# Reshaping a minibinder against a Timema peptidoglycan-recognition protein

Target, a peptidoglycan-recognition protein from Timema, or possibly one domain of it: MNVPVPYILIHHTYIPKSCNTSSSCVAAMQSMQNHHKDRLGWNDIGYNFAVGGDGHVYEGRGWDIVGAHSPSFNNISIGICLIGDYTSELPSTTMLNLTMELLRCATSRGSVQTDYKLLGHRQVRDTQCPGDVLFEEIKKWEHWDPYLNIIPRS

Starting minibinder, 66 residues: MKKKDYRLIISIVPNESKKYEVYFSLDGFFTEEDLKEPLTGDTLEEAEEKAKKKYKKEKKKKKKKK

Predicted starting complex, target first:
Amino acid sequence: MNVPVPYILIHHTYIPKSCNTSSSCVAAMQSMQNHHKDRLGWNDIGYNFAVGGDGHVYEGRGWDIVGAHSPSFNNISIGICLIGDYTSELPSTTMLNLTMELLRCATSRGSVQTDYKLLGHRQVRDTQCPGDVLFEEIKKWEHWDPYLNIIPRS
Amino acid sequence: MKKKDYRLIISIVPNESKKYEVYFSLDGFFTEEDLKEPLTGDTLEEAEEKAKKKYKKEKKKKKKKK
Repeated sequence: MNVPVPYILIHHTYIPKSCNTSSSCVAAMQSMQNHHKDRLGWNDIGYNFAVGGDGHVYEGRGWDIVGAHSPSFNNISIGICLIGDYTSELPSTTMLNLTMELLRCATSRGSVQTDYKLLGHRQVRDTQCPGDVLFEEIKKWEHWDPYLNIIPRS
Repeated sequence: MKKKDYRLIISIVPNESKKYEVYFSLDGFFTEEDLKEPLTGDTLEEAEEKAKKKYKKEKKKKKKKK
């Protein structure tokens, strides 16, 4: 992956649902890894990082390996997935703070451009991800970019 | 395409002097055993470097395949 990359994409899992203990978040990560490898035929979990409600960031493909989370964006972005369904509820304050700290680390270590653009998955693909409530929240974040649309208007 | 030989589980502790706790997982598999004895650093890079050293030790100690 050509670091620094210009984008960070926010996802939610939808399934597995949110987890608030290390046991349940580890199980969620195992389930996703198995699904991505066994059902989708990928070499590894597709996300670069996942955020659990247990207070942990789980490294998927990490900072330097191209993800499999957003066609056309995988090689130019870091994909961060919040574990749970955030269609009708907001992630916990713990998860939101953890995600924002991960974004700050991405910038400070040079993994993303200093003027990187933060996007929800729905902005680059026809999907409900990262859930309506989470999407409205990330629109308030400093690097969120409203200009990128996948659906043409004319 | 490269694969992860090991991966990290990261706790980011926000305070005046941010502390990073990193747990080490071999072979890219997530297990509850990985949540024992964190490696720490004042920066994520410091904690990651400690994990790299630990991976190198563990790999050297027991890297036997048929």

The site centers on a target strand running from Gly55 to Glu59, which pairs with the binder's first strand. One flank holds the target helix bearing Met29 and Gln33 and the loop bearing Asp44. The other offers Leu98, Glu101, Cys105 and Arg109.

All structures and binding effects here are computed, not measured. Each variant is built on and compared with the best design so far, the template, and replaces it only if it does better.

## 1. Lys2Glu, Arg7Asn and Phe30Met

Binding-wise, the variant combining Lys2Glu, Arg7Asn and Phe30Met is predicted to be impaired. In the binder's first strand, Arg7 forms a salt bridge with target Asp44 and a hydrogen bond to the target's Gly60 backbone; the shorter, neutral asparagine makes neither. In the loops, Glu2 slackens contact with target Ile65, while Met30 retains target Met29 and Tyr58. Losing arginine is a plausible cause, though the substitutions are not separated.

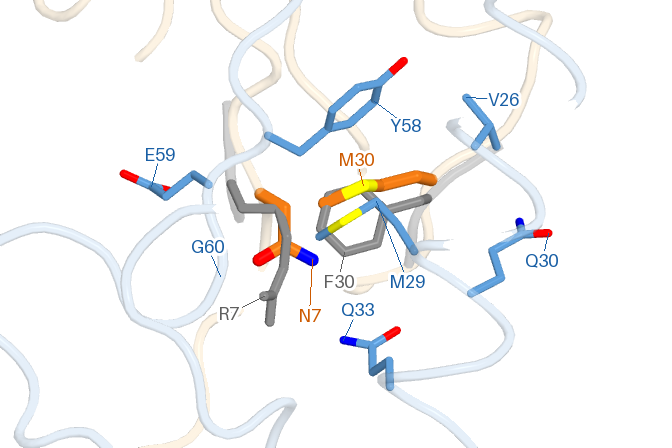
Phe30Met and Arg7Asn near target Met29, Tyr58, Glu59 and Gly60, with old side chains gray, new ones orange and target residues blue. Here and below, any dashes link polar atoms that lie close in one sampled model; some don't hold up in repeat predictions, and the text doesn't count them.

## 2. Phe29Leu

The Phe29Leu variant, set against the template, is a stronger predicted binder. The loop phenylalanine rests against target Gln33, which leucine only grazes. Elsewhere, binder Ile12 gains contact with target Val57, Leu102 and Cys105, while binder Lys18 loses its salt bridge to target Glu101. The benefit may therefore be indirect. This variant becomes the template.

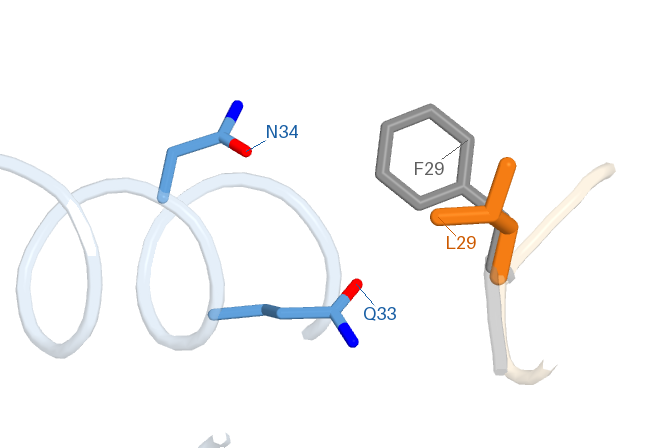
Phe29Leu beside target Gln33 and Asn34.

## 3. Leu35Lys

Scoring Leu35Lys suggests essentially unchanged binding. Where the loop leucine leans on target Ser22, lysine hydrogen-bonds to target Ser22 and Tyr58 and forms a salt bridge with target Asp54. Binder Ile12, however, gives up its recent gains. The changes may cancel, and exposed polar bonds often add little because water competes for them. Leu35 stays.

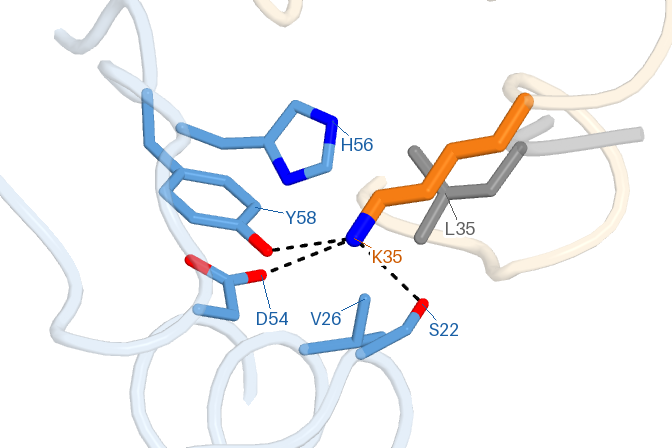
Leu35Lys among target Ser22, Asp54, His56 and Tyr58.

## 4. Glu48Ile

Glu48Ile is likely a setback in the model. From the binder's helix, glutamate forms a salt bridge with target Arg109, whereas isoleucine finds no lasting partner. Removing that charge pair probably explains the result.

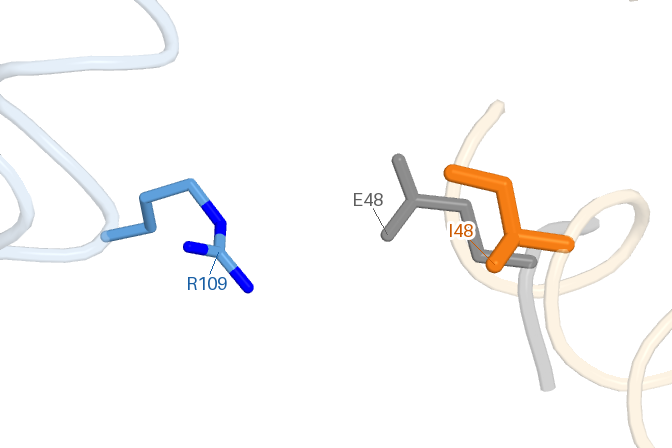
Glu48Ile opposite target Arg109.

## 5. Tyr20Phe, Leu29Phe and Lys36Asn

In this model, Tyr20Phe, Leu29Phe and Lys36Asn together appear to leave the binder worse at binding. Position 20, in the second strand, skims target Glu101 with either ring, and loop position 36 has no stable contact either way. Phe29 only brushes target Gln33 and Lys37, while binder Ile12 loses target Val57, Leu102 and Cys105. This fits the earlier preference for Leu29 without isolating it.

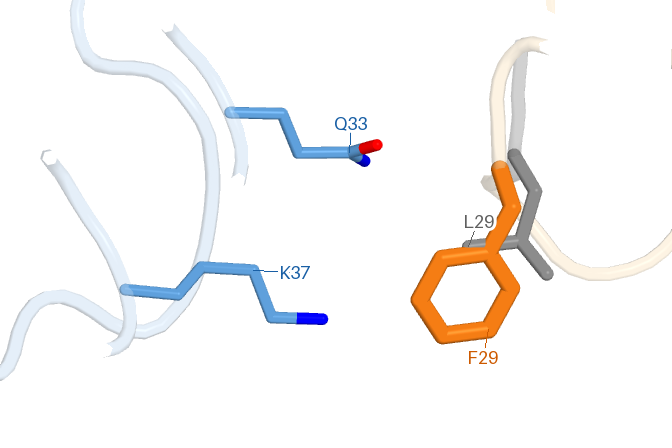
Leu29Phe near target Gln33 and Lys37.

## 6. Leu8Ile, Tyr20Phe and Glu48Asp

Binding-wise, the variant with Leu8Ile, Tyr20Phe and Glu48Asp is computed to be impaired. Ile8 preserves the strand's backbone bonds to target Glu59, and Phe20 settles against target Glu101. Asp48 keeps the negative charge but loses the salt bridge to target Arg109. Aspartate may simply be too short, although the other substitutions could contribute.

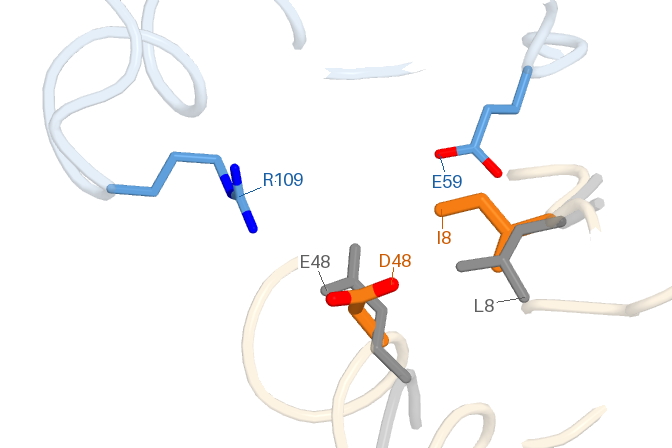
Leu8Ile and Glu48Asp with target Glu59 and Arg109.

## 7. Ile9Leu

Compared with the template, the Ile9Leu variant is a weaker predicted binder. Both isomers lie against target His56 and Tyr58, but binder Tyr23 and Phe30 lose their respective contacts with these residues. Isoleucine branches close to the backbone, which suits a strand and may help organize the surrounding rings.

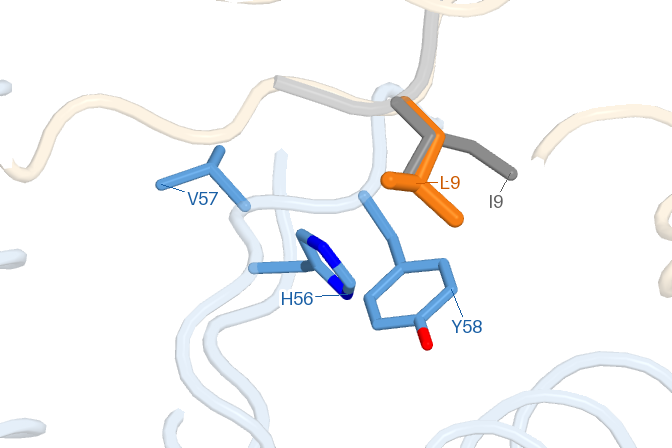
Ile9Leu alongside target His56, Val57 and Tyr58.

## 8. Ser11Asp

Scoring Ser11Asp suggests better binding. At the end of the binder's first strand, both serine and aspartate hydrogen-bond to target His56. A charged carboxylate may make the firmer partner, especially if the histidine carries some positive charge. Asp11 joins Leu29 in the template.

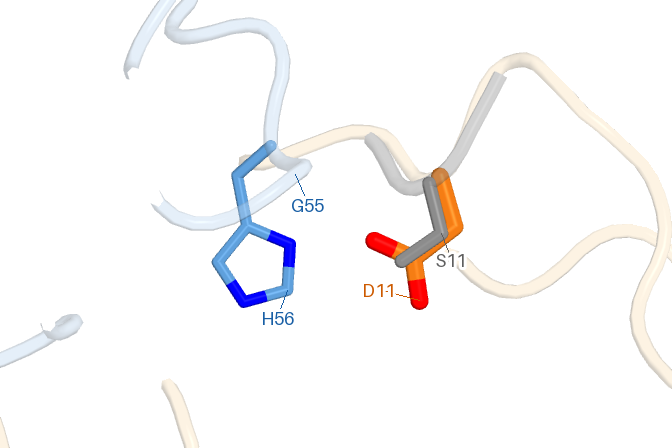
Ser11Asp next to target Gly55 and His56.

## 9. Lys4Ile

Lys4Ile is predicted to be a setback. This loop lysine stretches along target Glu59, Arg61 and Ile65 and forms a salt bridge with Glu59. Isoleucine touches only target Asp44. The position seems to need lysine's reach, its charge, or both.

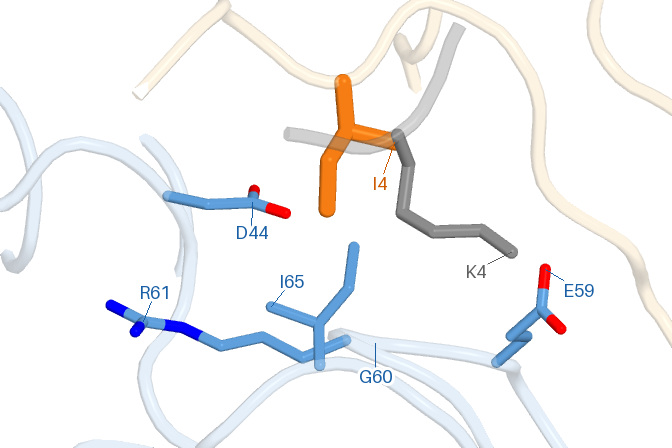
Lys4Ile amid target Asp44, Glu59, Arg61 and Ile65.

## 10. Lys3Glu, Phe24Ile and Leu29Phe

In this model, Lys3Glu, Phe24Ile and Leu29Phe together appear to make the binder better at binding. Loop residue Lys3 hardly reaches target Ile65, whereas Glu3 forms a salt bridge with target Lys37, despite lying near the like-charged target Asp44. Position 24, in the second strand, stays clear of the target. Phe29 now nestles against target Gln30 and Gln33, and binder Lys4 and Phe30 gain backbone hydrogen bonds.

No single substitution can take the credit, and the preference at position 29 may depend on context. All three enter the template.

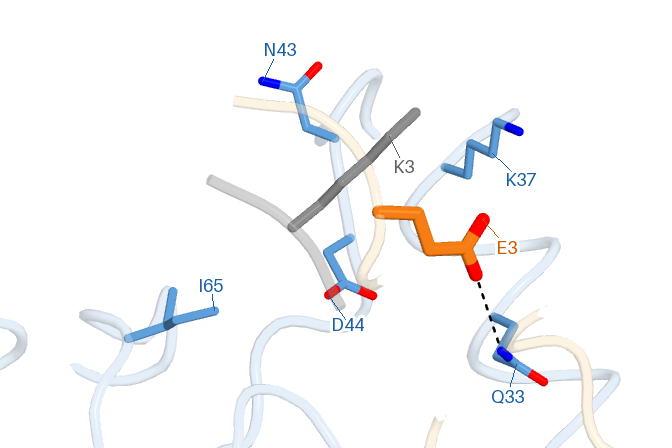
Lys3Glu near target Lys37, Asn43 and Asp44.

## 11. Lys19Pro

Binding-wise, the Lys19Pro variant is expected to be impaired. Neither residue at this loop position engages the target, but binder Ile12 loses target Val57 and Leu102. Proline restricts the backbone and may reshape the loop that carries Ile12.

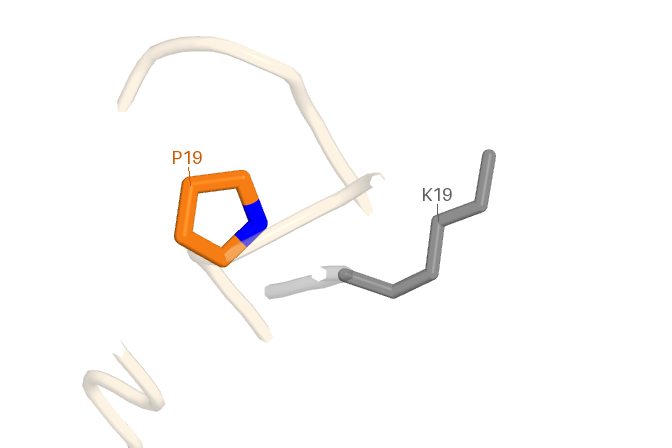
Lys19Pro, with no target residue close enough to draw.

## 12. Thr31Lys

The Thr31Lys variant, set against the template, is a far weaker predicted binder. Both loop residues make only glancing contact with target Val26 and Gln30. Binder Val13 and Tyr23 lose contacts while others gain them, which does little to explain so large a drop. Threonine may help shape the loop between binder Phe30 and Glu32.

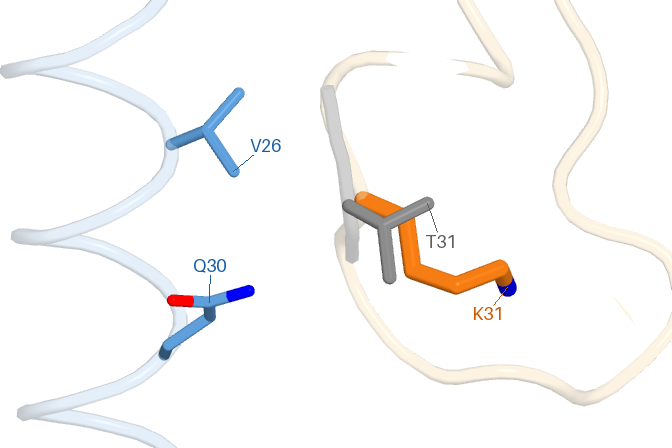
Thr31Lys near target Val26 and Gln30.

## 13. Val13Leu

Scoring Val13Leu suggests poorer binding. The loop valine sits against target Glu101; leucine loses that contact, and neighboring binder Ile12 loses target Val57 and Cys105. The compact valine seems to seat this loop better.

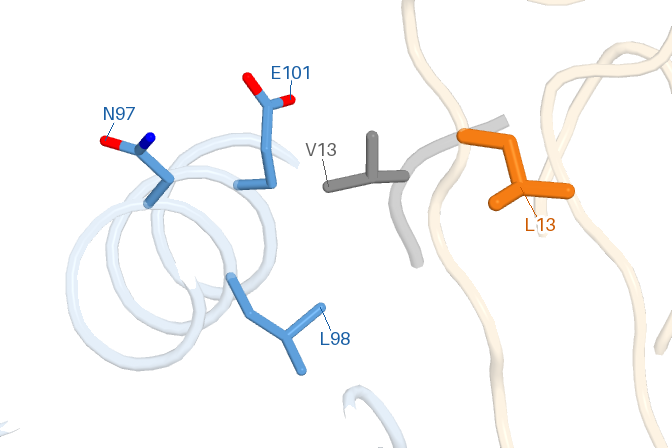
Val13Leu near target Asn97, Leu98 and Glu101.

## 14. Asp11Ser

Asp11Ser is likely a step backward for predicted binding. Aspartate's hydrogen bond to target His56 disappears, and serine merely skirts target Gly55 and His56. Tested in both directions on different templates, this strand position favors aspartate, probably as the more dependable partner for histidine.

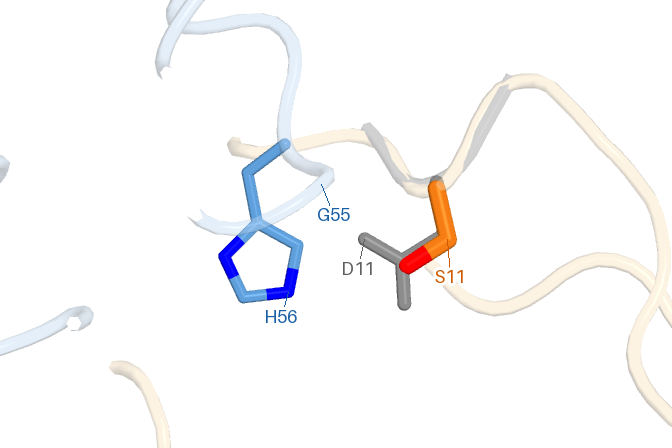
Asp11Ser beside target Gly55 and His56.

## 15. Phe30Leu

In this model, Phe30Leu appears to leave the binder no better or worse at binding. Leucine keeps the loop's contacts with target Met29 and Tyr58 and trades target Gln33 for Val26. Hydrophobic bulk seems sufficient without a ring. Binder Glu3 also loses its salt bridge at no evident net cost. Phe30 stays.

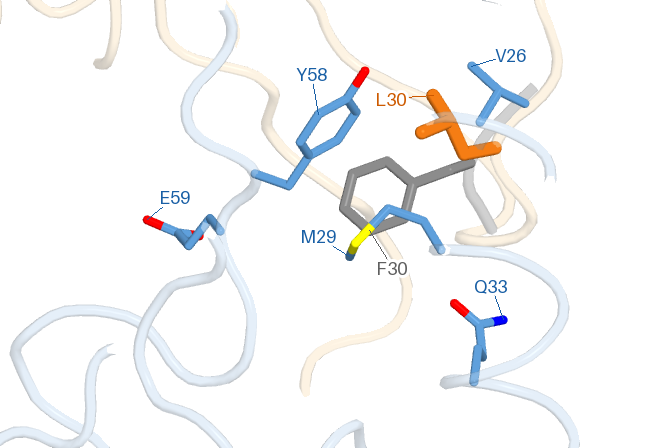
Phe30Leu among target Val26, Met29, Gln33 and Tyr58.

## 16. Phe30His

Binding-wise, the Phe30His variant is predicted to be impaired. Histidine loses phenylalanine's contacts with target Met29, Gln33 and Tyr58, along with the backbone hydrogen bonds, and only grazes target Gln30. Since leucine is tolerated and methionine also reaches this patch, histidine's polarity is the likely problem.

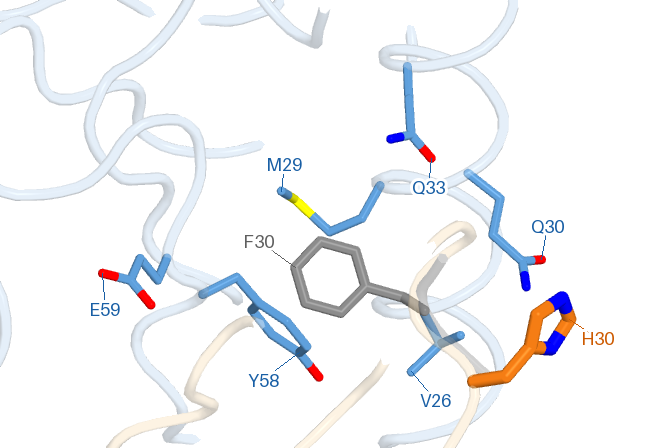
Phe30His near target Met29, Gln30, Gln33 and Tyr58.

## 17. Tyr6Phe

Against the template, the Tyr6Phe variant is a roughly equivalent binder in the model. Either ring at this loop position has only marginal contact with target Glu59, so the hydroxyl seems to contribute little. Tyr6 is retained.

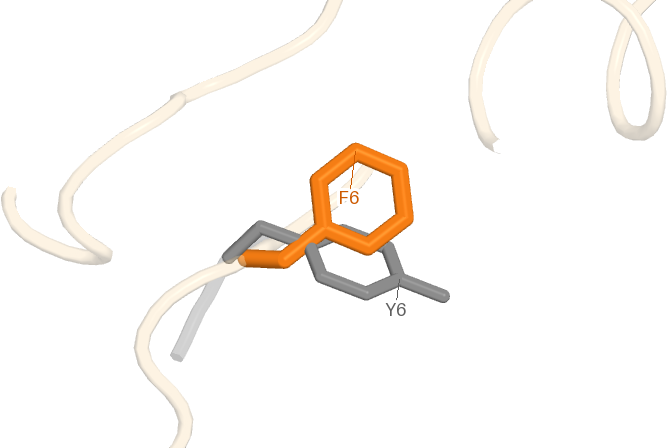
Tyr6Phe, with no target residue near enough to show.

## 18. Arg7Trp

Scoring Arg7Trp suggests much poorer binding. Tryptophan lies against target Met29 and Gln33, abandoning arginine's salt bridge to target Asp44 and its hydrogen bond to the target's Gly60 backbone. Binder Met1 and Glu3 lose contacts too. Asparagine forfeits the same arginine bonds, suggesting that this strand position needs a long, positively charged side chain.

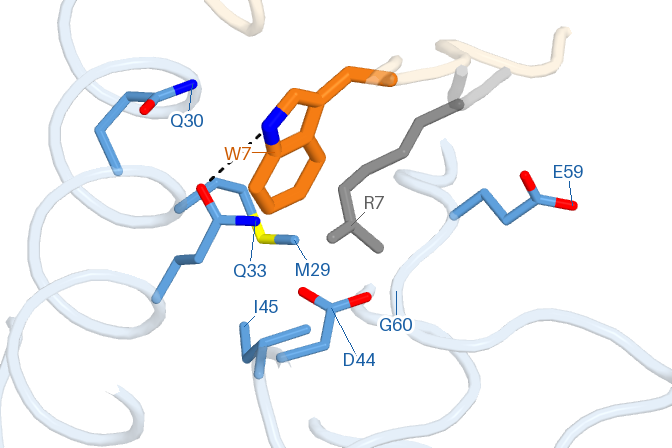
Arg7Trp among target Met29, Gln33, Asp44 and Gly60.

## 19. Glu32Ala

Glu32Ala is likely a setback, according to the calculation. The loop glutamate hydrogen-bonds to target Ser23 and lies along target Val26. Alanine cannot make that side-chain bond and scarcely reaches the valine, which probably accounts for the loss. Glu32 stays.

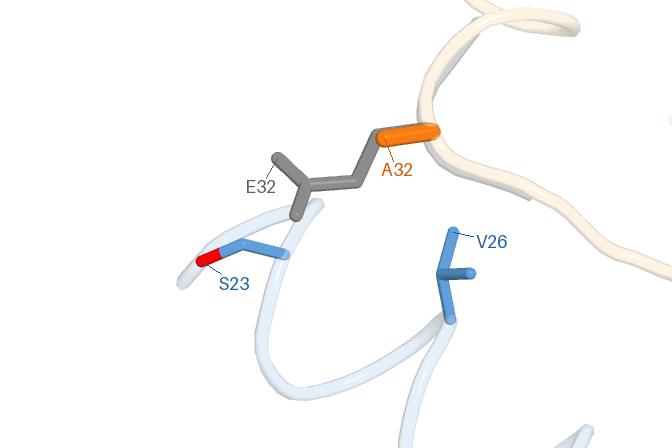
Glu32Ala near target Ser23 and Val26.

## What this target wants from a binder

The best design overall is variant 10: MKEKDYRLIIDIVPNESKKYEVYISLDGFFTEEDLKEPLTGDTLEEAEEKAKKKYKKEKKKKKKKK

It carries Lys3Glu, Ser11Asp and Phe24Ile, with position 29 back at phenylalanine. Its predicted binding is far better than that of the starting design, and its interface is modelled with confidence.

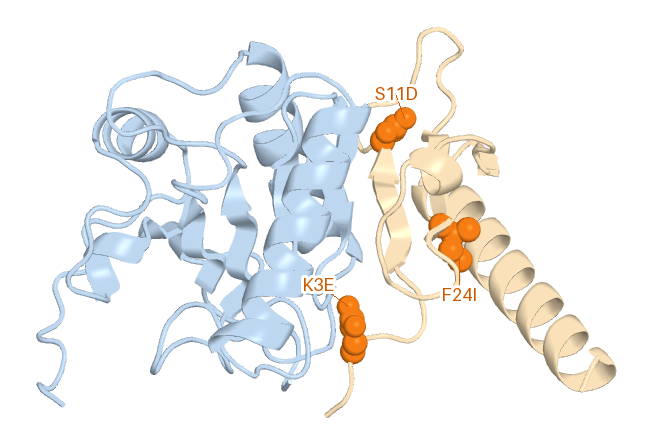
The final complex, with the target pale blue, the binder pale orange and side chains that differ from the start as orange spheres.

The predictions favor a paired strand at the center, with the backbones of binder Leu8 and Ile10 bonded to target Glu59 and Val57. Along it, they favor isoleucine at position 9 against target His56 and Tyr58, and aspartate at 11 for target His56. Just beyond, binder Ile12 covers the patch around target Leu98, Leu102 and Cys105, with compact Val13 beside it.

Around this core, the models favor long polar side chains: binder Arg7 for target Asp44, binder Lys4 for target Glu59, binder Glu48 for target Arg109, and binder Glu32 for target Ser23. Binder position 30 does best with a hydrophobe, phenylalanine or leucine, against target Met29 and Tyr58. Support for Glu3 and Ile24 comes only from a combined variant.

The predictions argue against trading those charged residues for hydrophobic or shorter ones, and against histidine at binder position 30. They also disfavor proline at 19 and especially lysine at 31, two binder loop positions that seem to matter despite having little direct contact with the target.